Biochemist: Which surface of the target does this nanobody cover?

Structural biologist: It lies across a patch of Rhizobium chloramphenicol phosphotransferase where helices, strands and loops meet, mixing nonpolar side chains with charges of both signs. The structures and binding effects we discuss are all computed, not measured.

Biochemist: Here are the sequences, each numbered sequentially along its chain rather than by an antibody scheme.

Target: MPRPYIILLNGVGSVGKSSIAKALQERVSNPLMHVQMDAFLEMLPKSLQKHSTTFTYSQIARDGTYEVVIGEGSVGKQLLHGMRCAVRAMAEAGLNLVVDDVLMGGDDPGFEEYRTLLSPFSFRTVGVLAKLETLEHREKSRGDRLHGLARWQFPRVHAGATYDLTVYSDDLSPTEIANKIVQVFDL

Starting nanobody: EVQLLESGGGLVQPGGSLRLSCAASGRTFSVYDMAWFRQAPGKERELVSEISTSGSTKYADSVKGRFTISRDNSKNTLYLQMNSLKPEDTAVYYCNALRFLGYSAYSYWGQGTLVTVSS

Structure prediction before any mutation:
């Protein structure tokens, strides 16, 4: 049996990772499973999806703009760990995976946990970047009330990260990015 | 996604009352933080009141004590009771639904309902 491959897409929540994953699924010949963080979050009871034990959101004002600070509670951290374990189990079952995640730099153990769990497999990482103004425009297009999620995440998501491939969604379509992933990783 | 439809606007004299409703359809209403915004002619849209998924409420200073936000999750409906109305409350009132999930947020707006306060 060929060793399954796992592609991790990391980037700010509004950067377009889901569209890239869908384009990648259409491009490759073998079945590719799209593992989404949001699908795991929706497994929580609805009352706990925004909660002190899981995820909290605090909007703060800064110089005529806003940031939304995201906190992770103990159950939220436990769920994200469980997701990474589930990715390992799916790879052990022989599934090819594209994983759609938001990993913070600094003290976030998620990258190292993936590397440890997925070391028996072909594990590759893709940083999905865009300019802050692009990310904020995409947020604003989804509704005027939404301020500061990208602004808080932007300096944090890629801090200290090293990727096998870095792509920029400002100028490339999801299909163009998927083609590059296939070419660079020889999929 | 959720679709929002406001109703209950109209013409009322100063000191009068109105009750606005916002009917939600589509996704489960209970996962959304709900809010009323308003936009007067020539002005930017401003927050009037909000009510969280847990029922916690906030009000703009200009409406405190006069307006009451409430929600009925069994009917998928958001309300705004507006008492002691003033001419400066004249605006189009918009319903908004906001959901945070992980590192993303989803926001939806209604079409608005006009409230006119004049003698």
């Amino acid at each position: 049996m060929p060793r399954p491959y796992i592609i991790l897409l990391n980037g700010v929540g509004s950067v377009g990772k889901s569209s890239i994953a869908k384009a990648l699924q259409e491009r490759v010949s073998n079945p590719l499973m799209h593992v989404q963080m949001d699908a795991f979050l929706e497994m929580l009871p609805k009352s706990l999806q925004k909660h002190s034990t899981t995820f909290t959101y605090s909007q703060i004002a800064r110089d005529g703009t806003y940031e939304v600070v995201i906190g992770e509670g103990s159950v939220g951290k436990q769920l994200l760990h469980g997701m990474r374990c589930a990715v390992r189990a799916m790879a052990e079952a022989g599934l090819n995976l594209v994983v759609d995640d938001v990993l913070m730099g600094g003290d976030d153990p998620g990258f190292e946990e993936y590397r440890t769990l997925l070391s028996p497999f072909s594990f590759r990482t893709v940083g999905v970047l865009a300019k802050l103004e692009t990310l904020e425009h995409r947020e604003k297009s989804r509704g005027d009330r939404l301020h500061g999620l990208a602004r808080w995440q932007f300096p944090r998501v890629h801090a200290g990260a090293t990727y096998d491939l870095t792509v920029y969604s400002d100028d490339l379509s999801p299909t163009e990015i998927a083609n590059k992933i296939v070419q660079v990783f020889d999929l | 996604e959720v679709q929002l439809l406001e109703s209950g606007g109209g013409l009322v004299q100063p000191g009068g009352s109105l009750r606005l409703s916002c009917a939600a359809s589509g996704r489960t209403f209970s996962v959304y933080d709900m809010a009323w915004f308003r936009q007067a002619p020539g002005k930017e849209r401003e927050l009037v009141s909000e009510i969280s998924t847990s029922g916690s409420t906030k009000y703009a200073d200009s409406v405190k004590g006069r307006f009451t936000i409430s929600r009925d999750n069994s009917k998928n409906t958001l309300y705004l009771q507006m008492n002691s109305l003033k001419p400066e409350d004249t605006a189009v009132y918009y319903c908004n639904a906001l959901r945070f999930l992980g590192y993303s947020a989803y926001s939806y707006w209604g079409q608005g309902t006009l409230v006119t306060v004049s003698s």

Each candidate is compared with the incumbent, the best design so far. What does Phe100Trp in CDR3 do?

Structural biologist: Computed binding is essentially unchanged, so Phe100 stays. The phenylalanine packs against the target's Tyr57, and tryptophan also reaches Lys50, Val68, Leu146 and Leu149. There seems to be room for a larger ring, but touching more residues brings no clear gain.

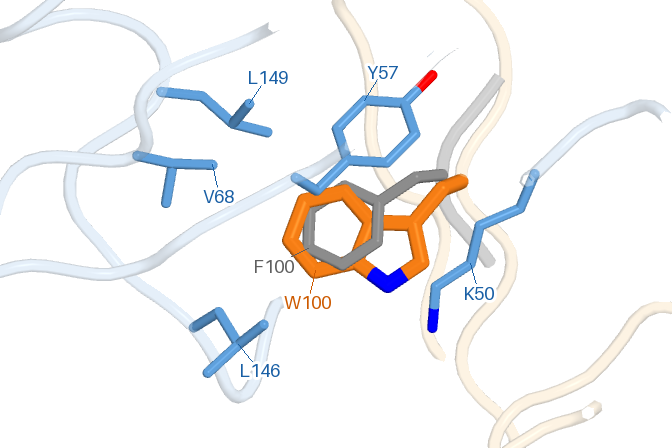
Phe100Trp is shown with the old side chain gray, the new one orange, and target residues Lys50, Tyr57, Val68, Leu146 and Leu149 blue. In every panel, a dashed line is a polar contact in that particular model; some don't hold up in repeat predictions, and the text doesn't count them.

Biochemist: What about Phe100Asp?

Structural biologist: Computed binding goes down sharply. No reliable binding pose emerges, so there are no new contacts to read. Replacing the ring against the target's Tyr57 with a carboxylate probably sacrifices packing and puts a charge in largely nonpolar surroundings.

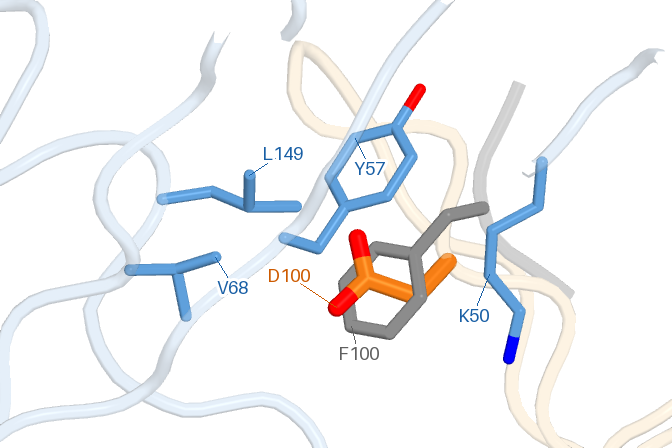
Phe100Asp is laid onto the earlier pose, beside target Lys50, Tyr57, Val68 and Leu149.

Biochemist: And Phe100Ile?

Structural biologist: Computed binding goes down, though less steeply. Isoleucine still meets the target's Tyr57 and adds Leu146, while the binder's Trp109 gains contacts with Arg142 and Gly143. Even so, being hydrophobic seems insufficient: a flat aromatic ring probably fits here better than a branched chain.

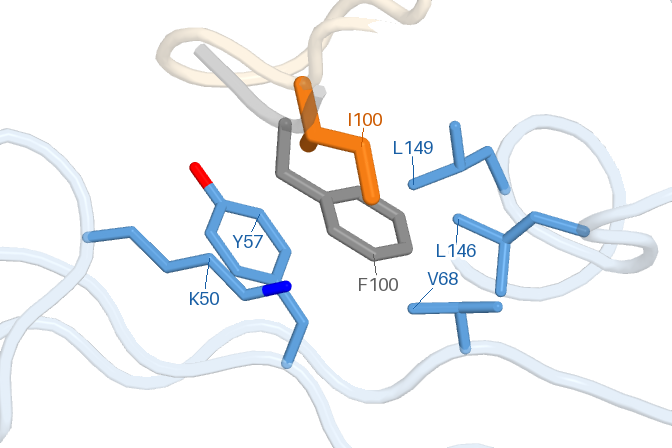
Phe100Ile is shown with target Lys50, Tyr57, Val68, Leu146 and Leu149.

Biochemist: How does Leu98Ile/Tyr103Gln/Ala105Leu, all in CDR3, fare?

Structural biologist: Computed binding falls a long way, and the pose becomes uncertain. In the incumbent, Leu98 rests on the target's Arg145 and Ala105 only grazes the surface. Tyr103 sits among the target's Met37, Ile70, Val102, Met104 and Gln153 and hydrogen-bonds to Glu72. Losing that ring is a plausible cause, but the three substitutions cannot be separated.

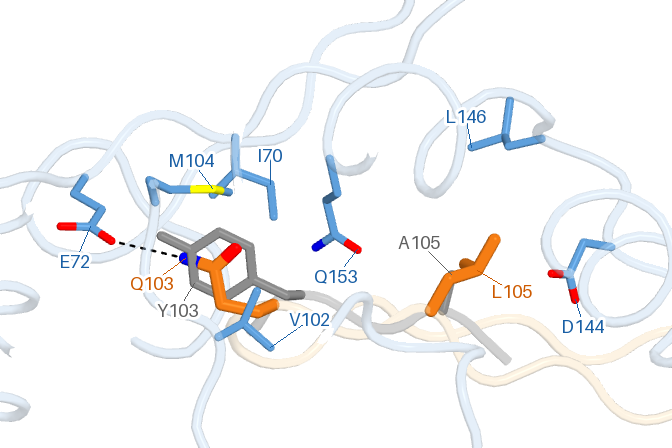
Tyr103Gln and Ala105Leu are shown with target residues including Ile70, Glu72, Met104 and Leu146.

Biochemist: What happens with Asp33Tyr in CDR1?

Structural biologist: Computed binding goes down. Asp33 forms a salt bridge with the target's Lys50 and a backbone hydrogen bond with Arg145. Tyrosine merely packs on Lys50, and a new contact between the binder's Trp109 and the target's Gly143 doesn't compensate. An acid may suit these basic neighbors better.

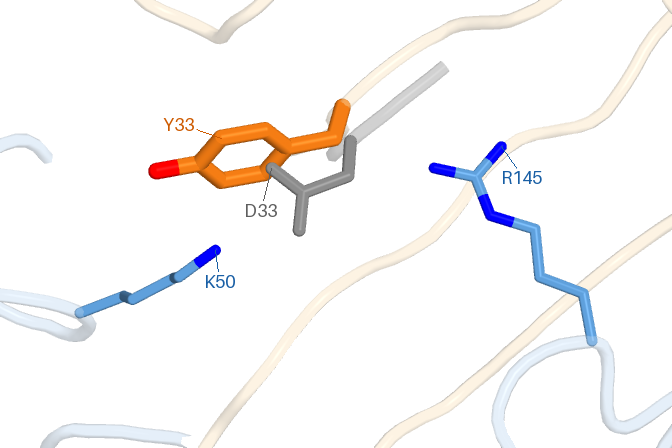
Asp33Tyr is shown with target Lys50 and Arg145.

Biochemist: And Ser104Ala, back in CDR3?

Structural biologist: Computed binding holds about level, and the starting design remains the incumbent. Either side chain only brushes the target's Gly13 and Leu149, so the serine hydroxyl appears to contribute little.

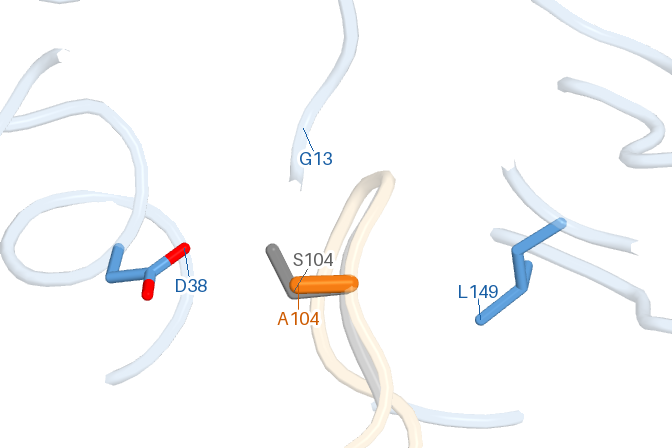
Ser104Ala is shown with target Gly13, Asp38 and Leu149.

Biochemist: What does Leu98Trp do?

Structural biologist: Computed binding goes up, making this the incumbent. Leucine packs only on the target's Arg145, whereas tryptophan packs on both Asp144 and Arg145 and hydrogen-bonds to Asp144. A broad ring with a hydrogen-bond donor plausibly suits that charged pair.

The surroundings shift too. The binder's Arg45 gains a hydrogen bond to the target's Ser141 backbone, Phe100 gains packing on Val68, and Tyr106 on Asp38. The gain comes despite the binder's Asp33 losing both its bonds and Phe37 leaving Arg145.

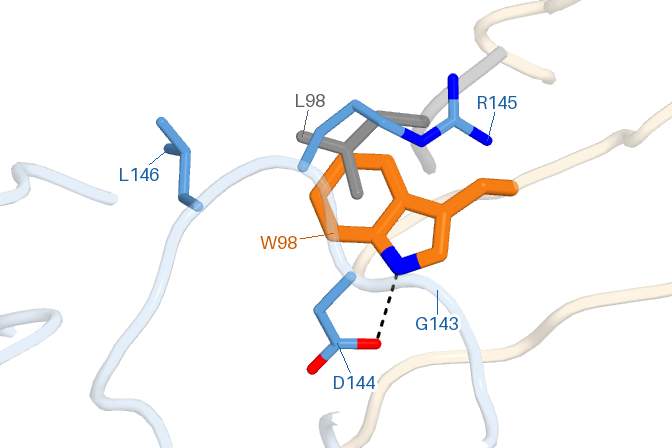
Leu98Trp is shown with target Gly143, Asp144, Arg145 and Leu146.

Biochemist: With Trp98 in place, what about Ala35Phe/Ser104Thr/Ala105Glu, spanning CDR1 and CDR3?

Structural biologist: For that candidate, computed binding goes down. Phe35 packs on the target's Arg145, which alanine hardly reaches, but Thr104 lacks the hydrogen bond that serine makes to the Gly13 backbone in this incumbent. Position 105 trades packing on the target's Arg142 for a backbone hydrogen bond and brings an acid close to Glu139. Trp98 also loses hold of Asp144. Repulsion and lost bonds could both contribute.

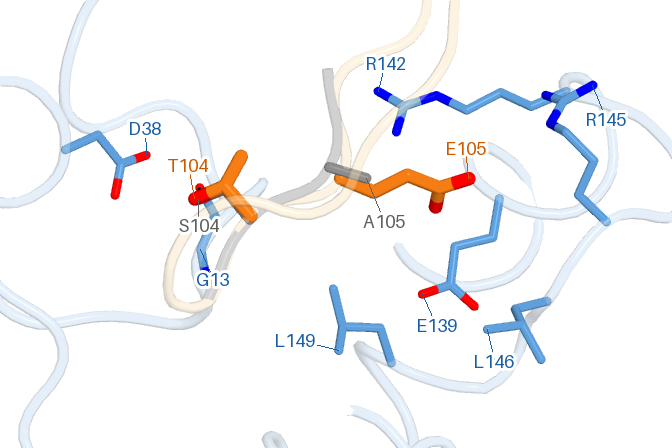
Ala105Glu and Ser104Thr are shown with target residues including Gly13, Glu139 and Arg142.

Biochemist: How about Arg99Tyr in CDR3?

Structural biologist: Computed binding goes down. Arg99 makes a salt bridge with the target's Glu42 and a hydrogen bond with Gln49, while tyrosine only skims them and Lys46. The binder's Arg45 also loses its bond to Ser141. This helical surface appears to favor a long, positive side chain.

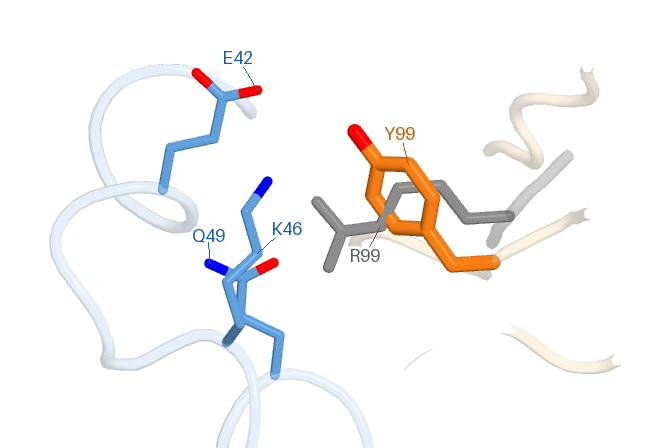
Arg99Tyr is shown with target Glu42, Lys46 and Gln49.

Biochemist: And Gly102Lys, further along CDR3?

Structural biologist: Computed binding drops steeply, with no dependable pose. Gly102 hydrogen-bonds through its backbone to the target's Tyr57. Lysine may not fit so close to the surface, or the loop may need a backbone shape that glycine adopts more easily.

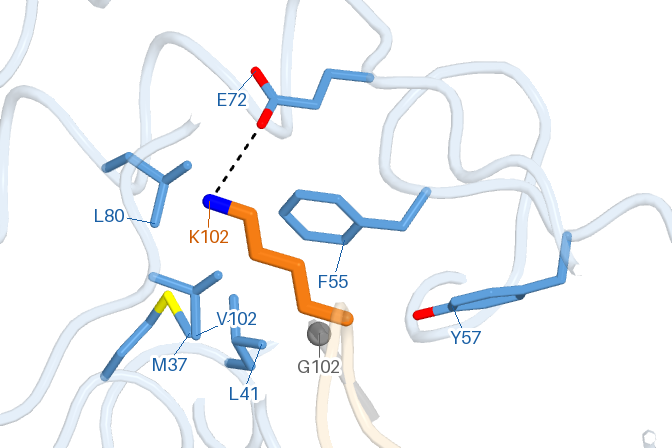
Gly102Lys is shown with target residues including Met37, Leu41, Phe55 and Tyr57.

Biochemist: What comes of Asp33Tyr/Phe100Asp/Tyr106Thr?

Structural biologist: Computed binding goes far down, and the complex cannot be placed with confidence. In the incumbent, Asp33 has little contact, but Phe100 packs on the target's Tyr57, Val68, Leu146 and Leu149, and CDR3's Tyr106 packs on and hydrogen-bonds to Asp38. The first two substitutions each hurt the starting design, so this says little about Thr106 itself.

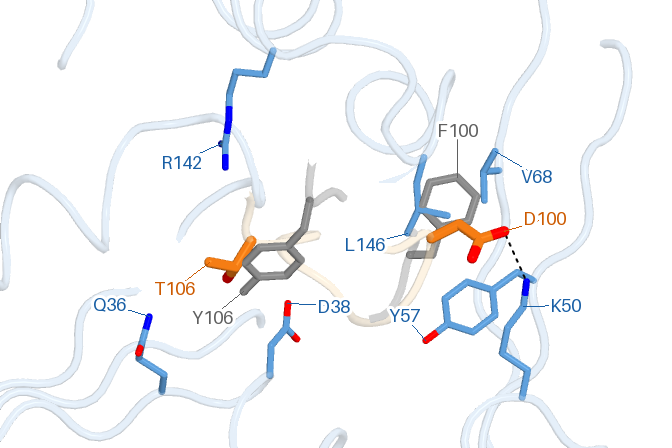
Phe100Asp and Tyr106Thr are shown with target residues including Asp38, Tyr57, Val68 and Leu146.

Biochemist: And Thr28Ala/Tyr103Phe/Ser107Phe, across CDR1 and CDR3?

Structural biologist: There is a large fall in computed binding. Ala28 keeps threonine's contact with the target's Lys46. Phe103 retains most of tyrosine's packing but has no hydroxyl for Glu72, and Phe107 touches Arg142 without serine's hydrogen bond to its backbone. The binder's Trp98 and Arg45 also lose their bonds to Asp144 and Ser141. The missing polar contacts may explain it, though no substitution is isolated.

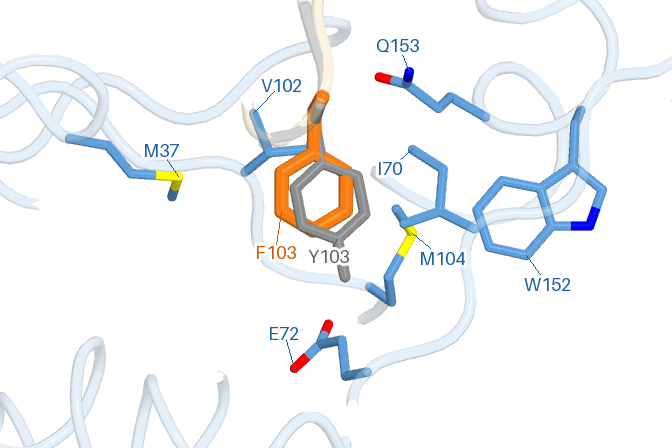
Tyr103Phe is shown with target residues including Met37, Ile70, Glu72 and Met104.

Biochemist: What does Tyr103Leu do by itself?

Structural biologist: Computed binding goes down heavily, leaving no trustworthy pose. Leucine is shorter than tyrosine and cannot hydrogen-bond to the target's Glu72. The pocket lined by Met37, Ile70, Val102 and Met104 seems to need both reach and a polar tip.

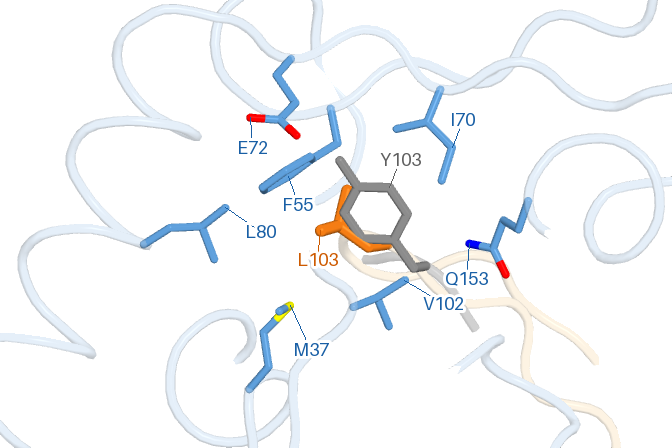
Tyr103Leu is shown with target residues including Met37, Ile70, Glu72 and Val102.

Biochemist: And Leu101Glu, also in CDR3?

Structural biologist: Again computed binding goes down sharply, and the pose is unresolved. Leu101 lies against the target's Asp38, Leu41 and Glu42. Glutamate would put a negative charge between two acids and offer Leu41 a poorer partner, which likely accounts for the loss.

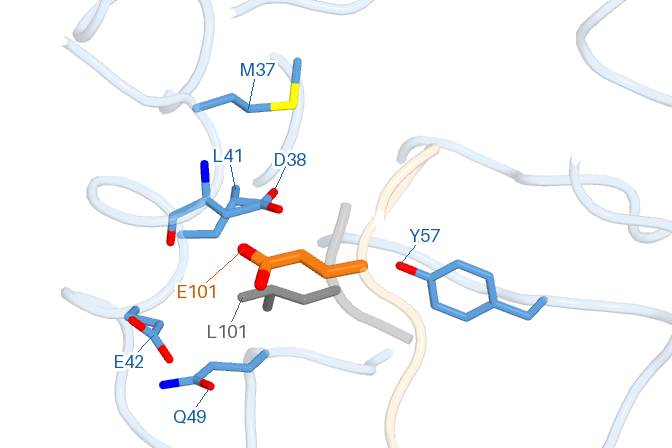
Leu101Glu is laid onto the earlier pose, with target residues including Asp38, Leu41 and Glu42.

Biochemist: How does Asp33Glu/Tyr103Arg/Ser107Ala compare?

Structural biologist: Computed binding goes up, and this candidate becomes the incumbent. Arg103 keeps most of tyrosine's packing and adds the target's Leu80. It forms salt bridges with Glu72 and Asp108 and hydrogen-bonds to the Val102 backbone. Glu33 restores a backbone hydrogen bond to the target's Arg145, while Ala107 packs on Arg142 without serine's hydrogen bond.

Elsewhere, the binder's Asn96 gains hydrogen bonds to Arg142 and Arg145, and Trp109 packs on Arg142, although Arg45 and Tyr106 lose their hydrogen bonds. Arginine's long chain and charged tip look well matched to the pocket, but the credit belongs to the three substitutions together.

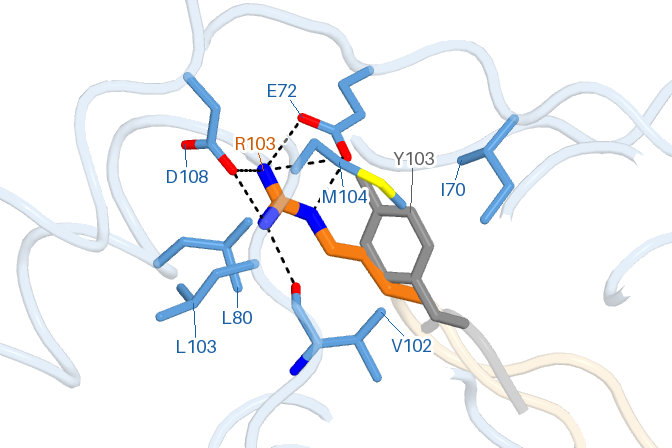
Tyr103Arg is shown with target residues including Glu72, Leu80, Val102 and Asp108.

Biochemist: From that design, what about Trp98Glu?

Structural biologist: Computed binding goes down a great deal. Glutamate gains a salt bridge and a hydrogen bond with the target's Arg145, but it puts a like charge beside Asp144, to which tryptophan hydrogen-bonds. The binder's Asn96 also loses its two new bonds. Repulsion and the missing ring probably outweigh the salt bridge.

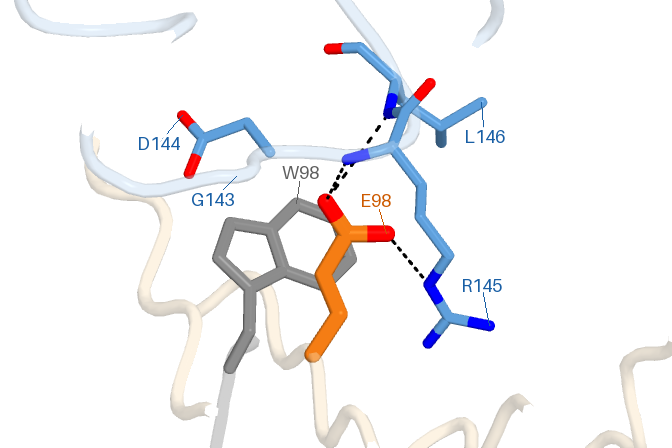
Trp98Glu is shown with target Gly143, Asp144, Arg145 and Leu146.

Biochemist: And Ser104Leu/Tyr106Glu/Ala107Val?

Structural biologist: Computed binding falls markedly. Leu104, like serine, makes only glancing contact, and Val107 adds the target's Gly143 to its packing on Arg142. Glu106 replaces a ring resting on Asp38 with a negative charge near both Asp38 and Glu42. That repulsion is a likely cause, but it isn't isolated, and the binder's Asn96 and Trp98 lose hydrogen bonds too.

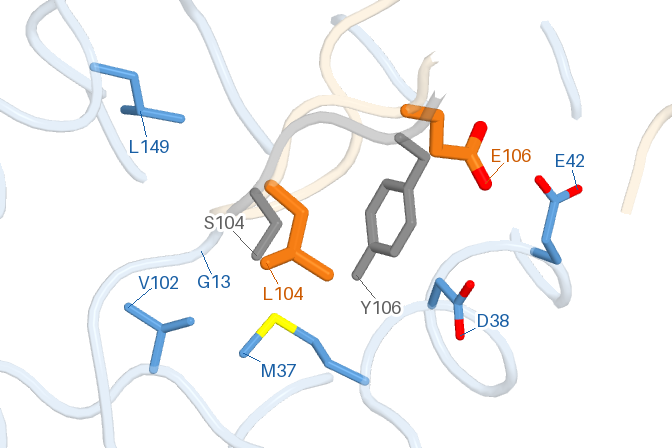
Ser104Leu and Tyr106Glu are shown with target residues including Gly13, Asp38, Glu42 and Leu149.

Biochemist: Which design comes out best overall?

Structural biologist: The one carrying Asp33Glu/Leu98Trp/Tyr103Arg/Ser107Ala. Its computed binding is up on the starting design, and its interface is confidently predicted.

Its sequence is: EVQLLESGGGLVQPGGSLRLSCAASGRTFSVYEMAWFRQAPGKERELVSEISTSGSTKYADSVKGRFTISRDNSKNTLYLQMNSLKPEDTAVYYCNAWRFLGRSAYAYWGQGTLVTVSS

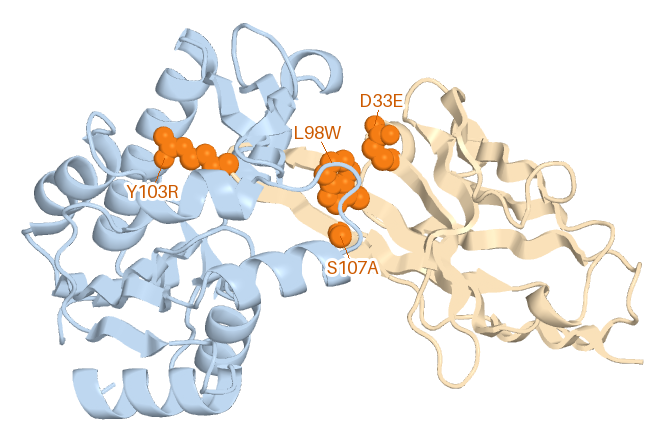
The final complex has the target pale blue, the binder pale orange, and side chains that differ from the start as orange spheres.

Biochemist: So what does this target want from a binder?

Structural biologist: The predictions favor an interface carried by CDR3, especially positions 98 to 103. They favor tryptophan at 98 against the target's Asp144 and Arg145, arginine at 99 for Glu42, and an aromatic ring at 100 against Tyr57. Leucine at 101 suits the target's Leu41, and glycine at 102 is worth keeping. Position 103 appears to need a long side chain that packs through the pocket and bonds to Glu72: tyrosine serves, and arginine features in the best design. Outside CDR3, an acid at 33 is preferred to tyrosine.

The predictions argue against lysine at 102, a purely nonpolar residue at 103, and acids at 98, 100 or 101. Acids at 105 and 106 are suspect too, though seen only in combinations. Before adding a charge to reach a partner on this surface, check that partner's neighbors for a like charge.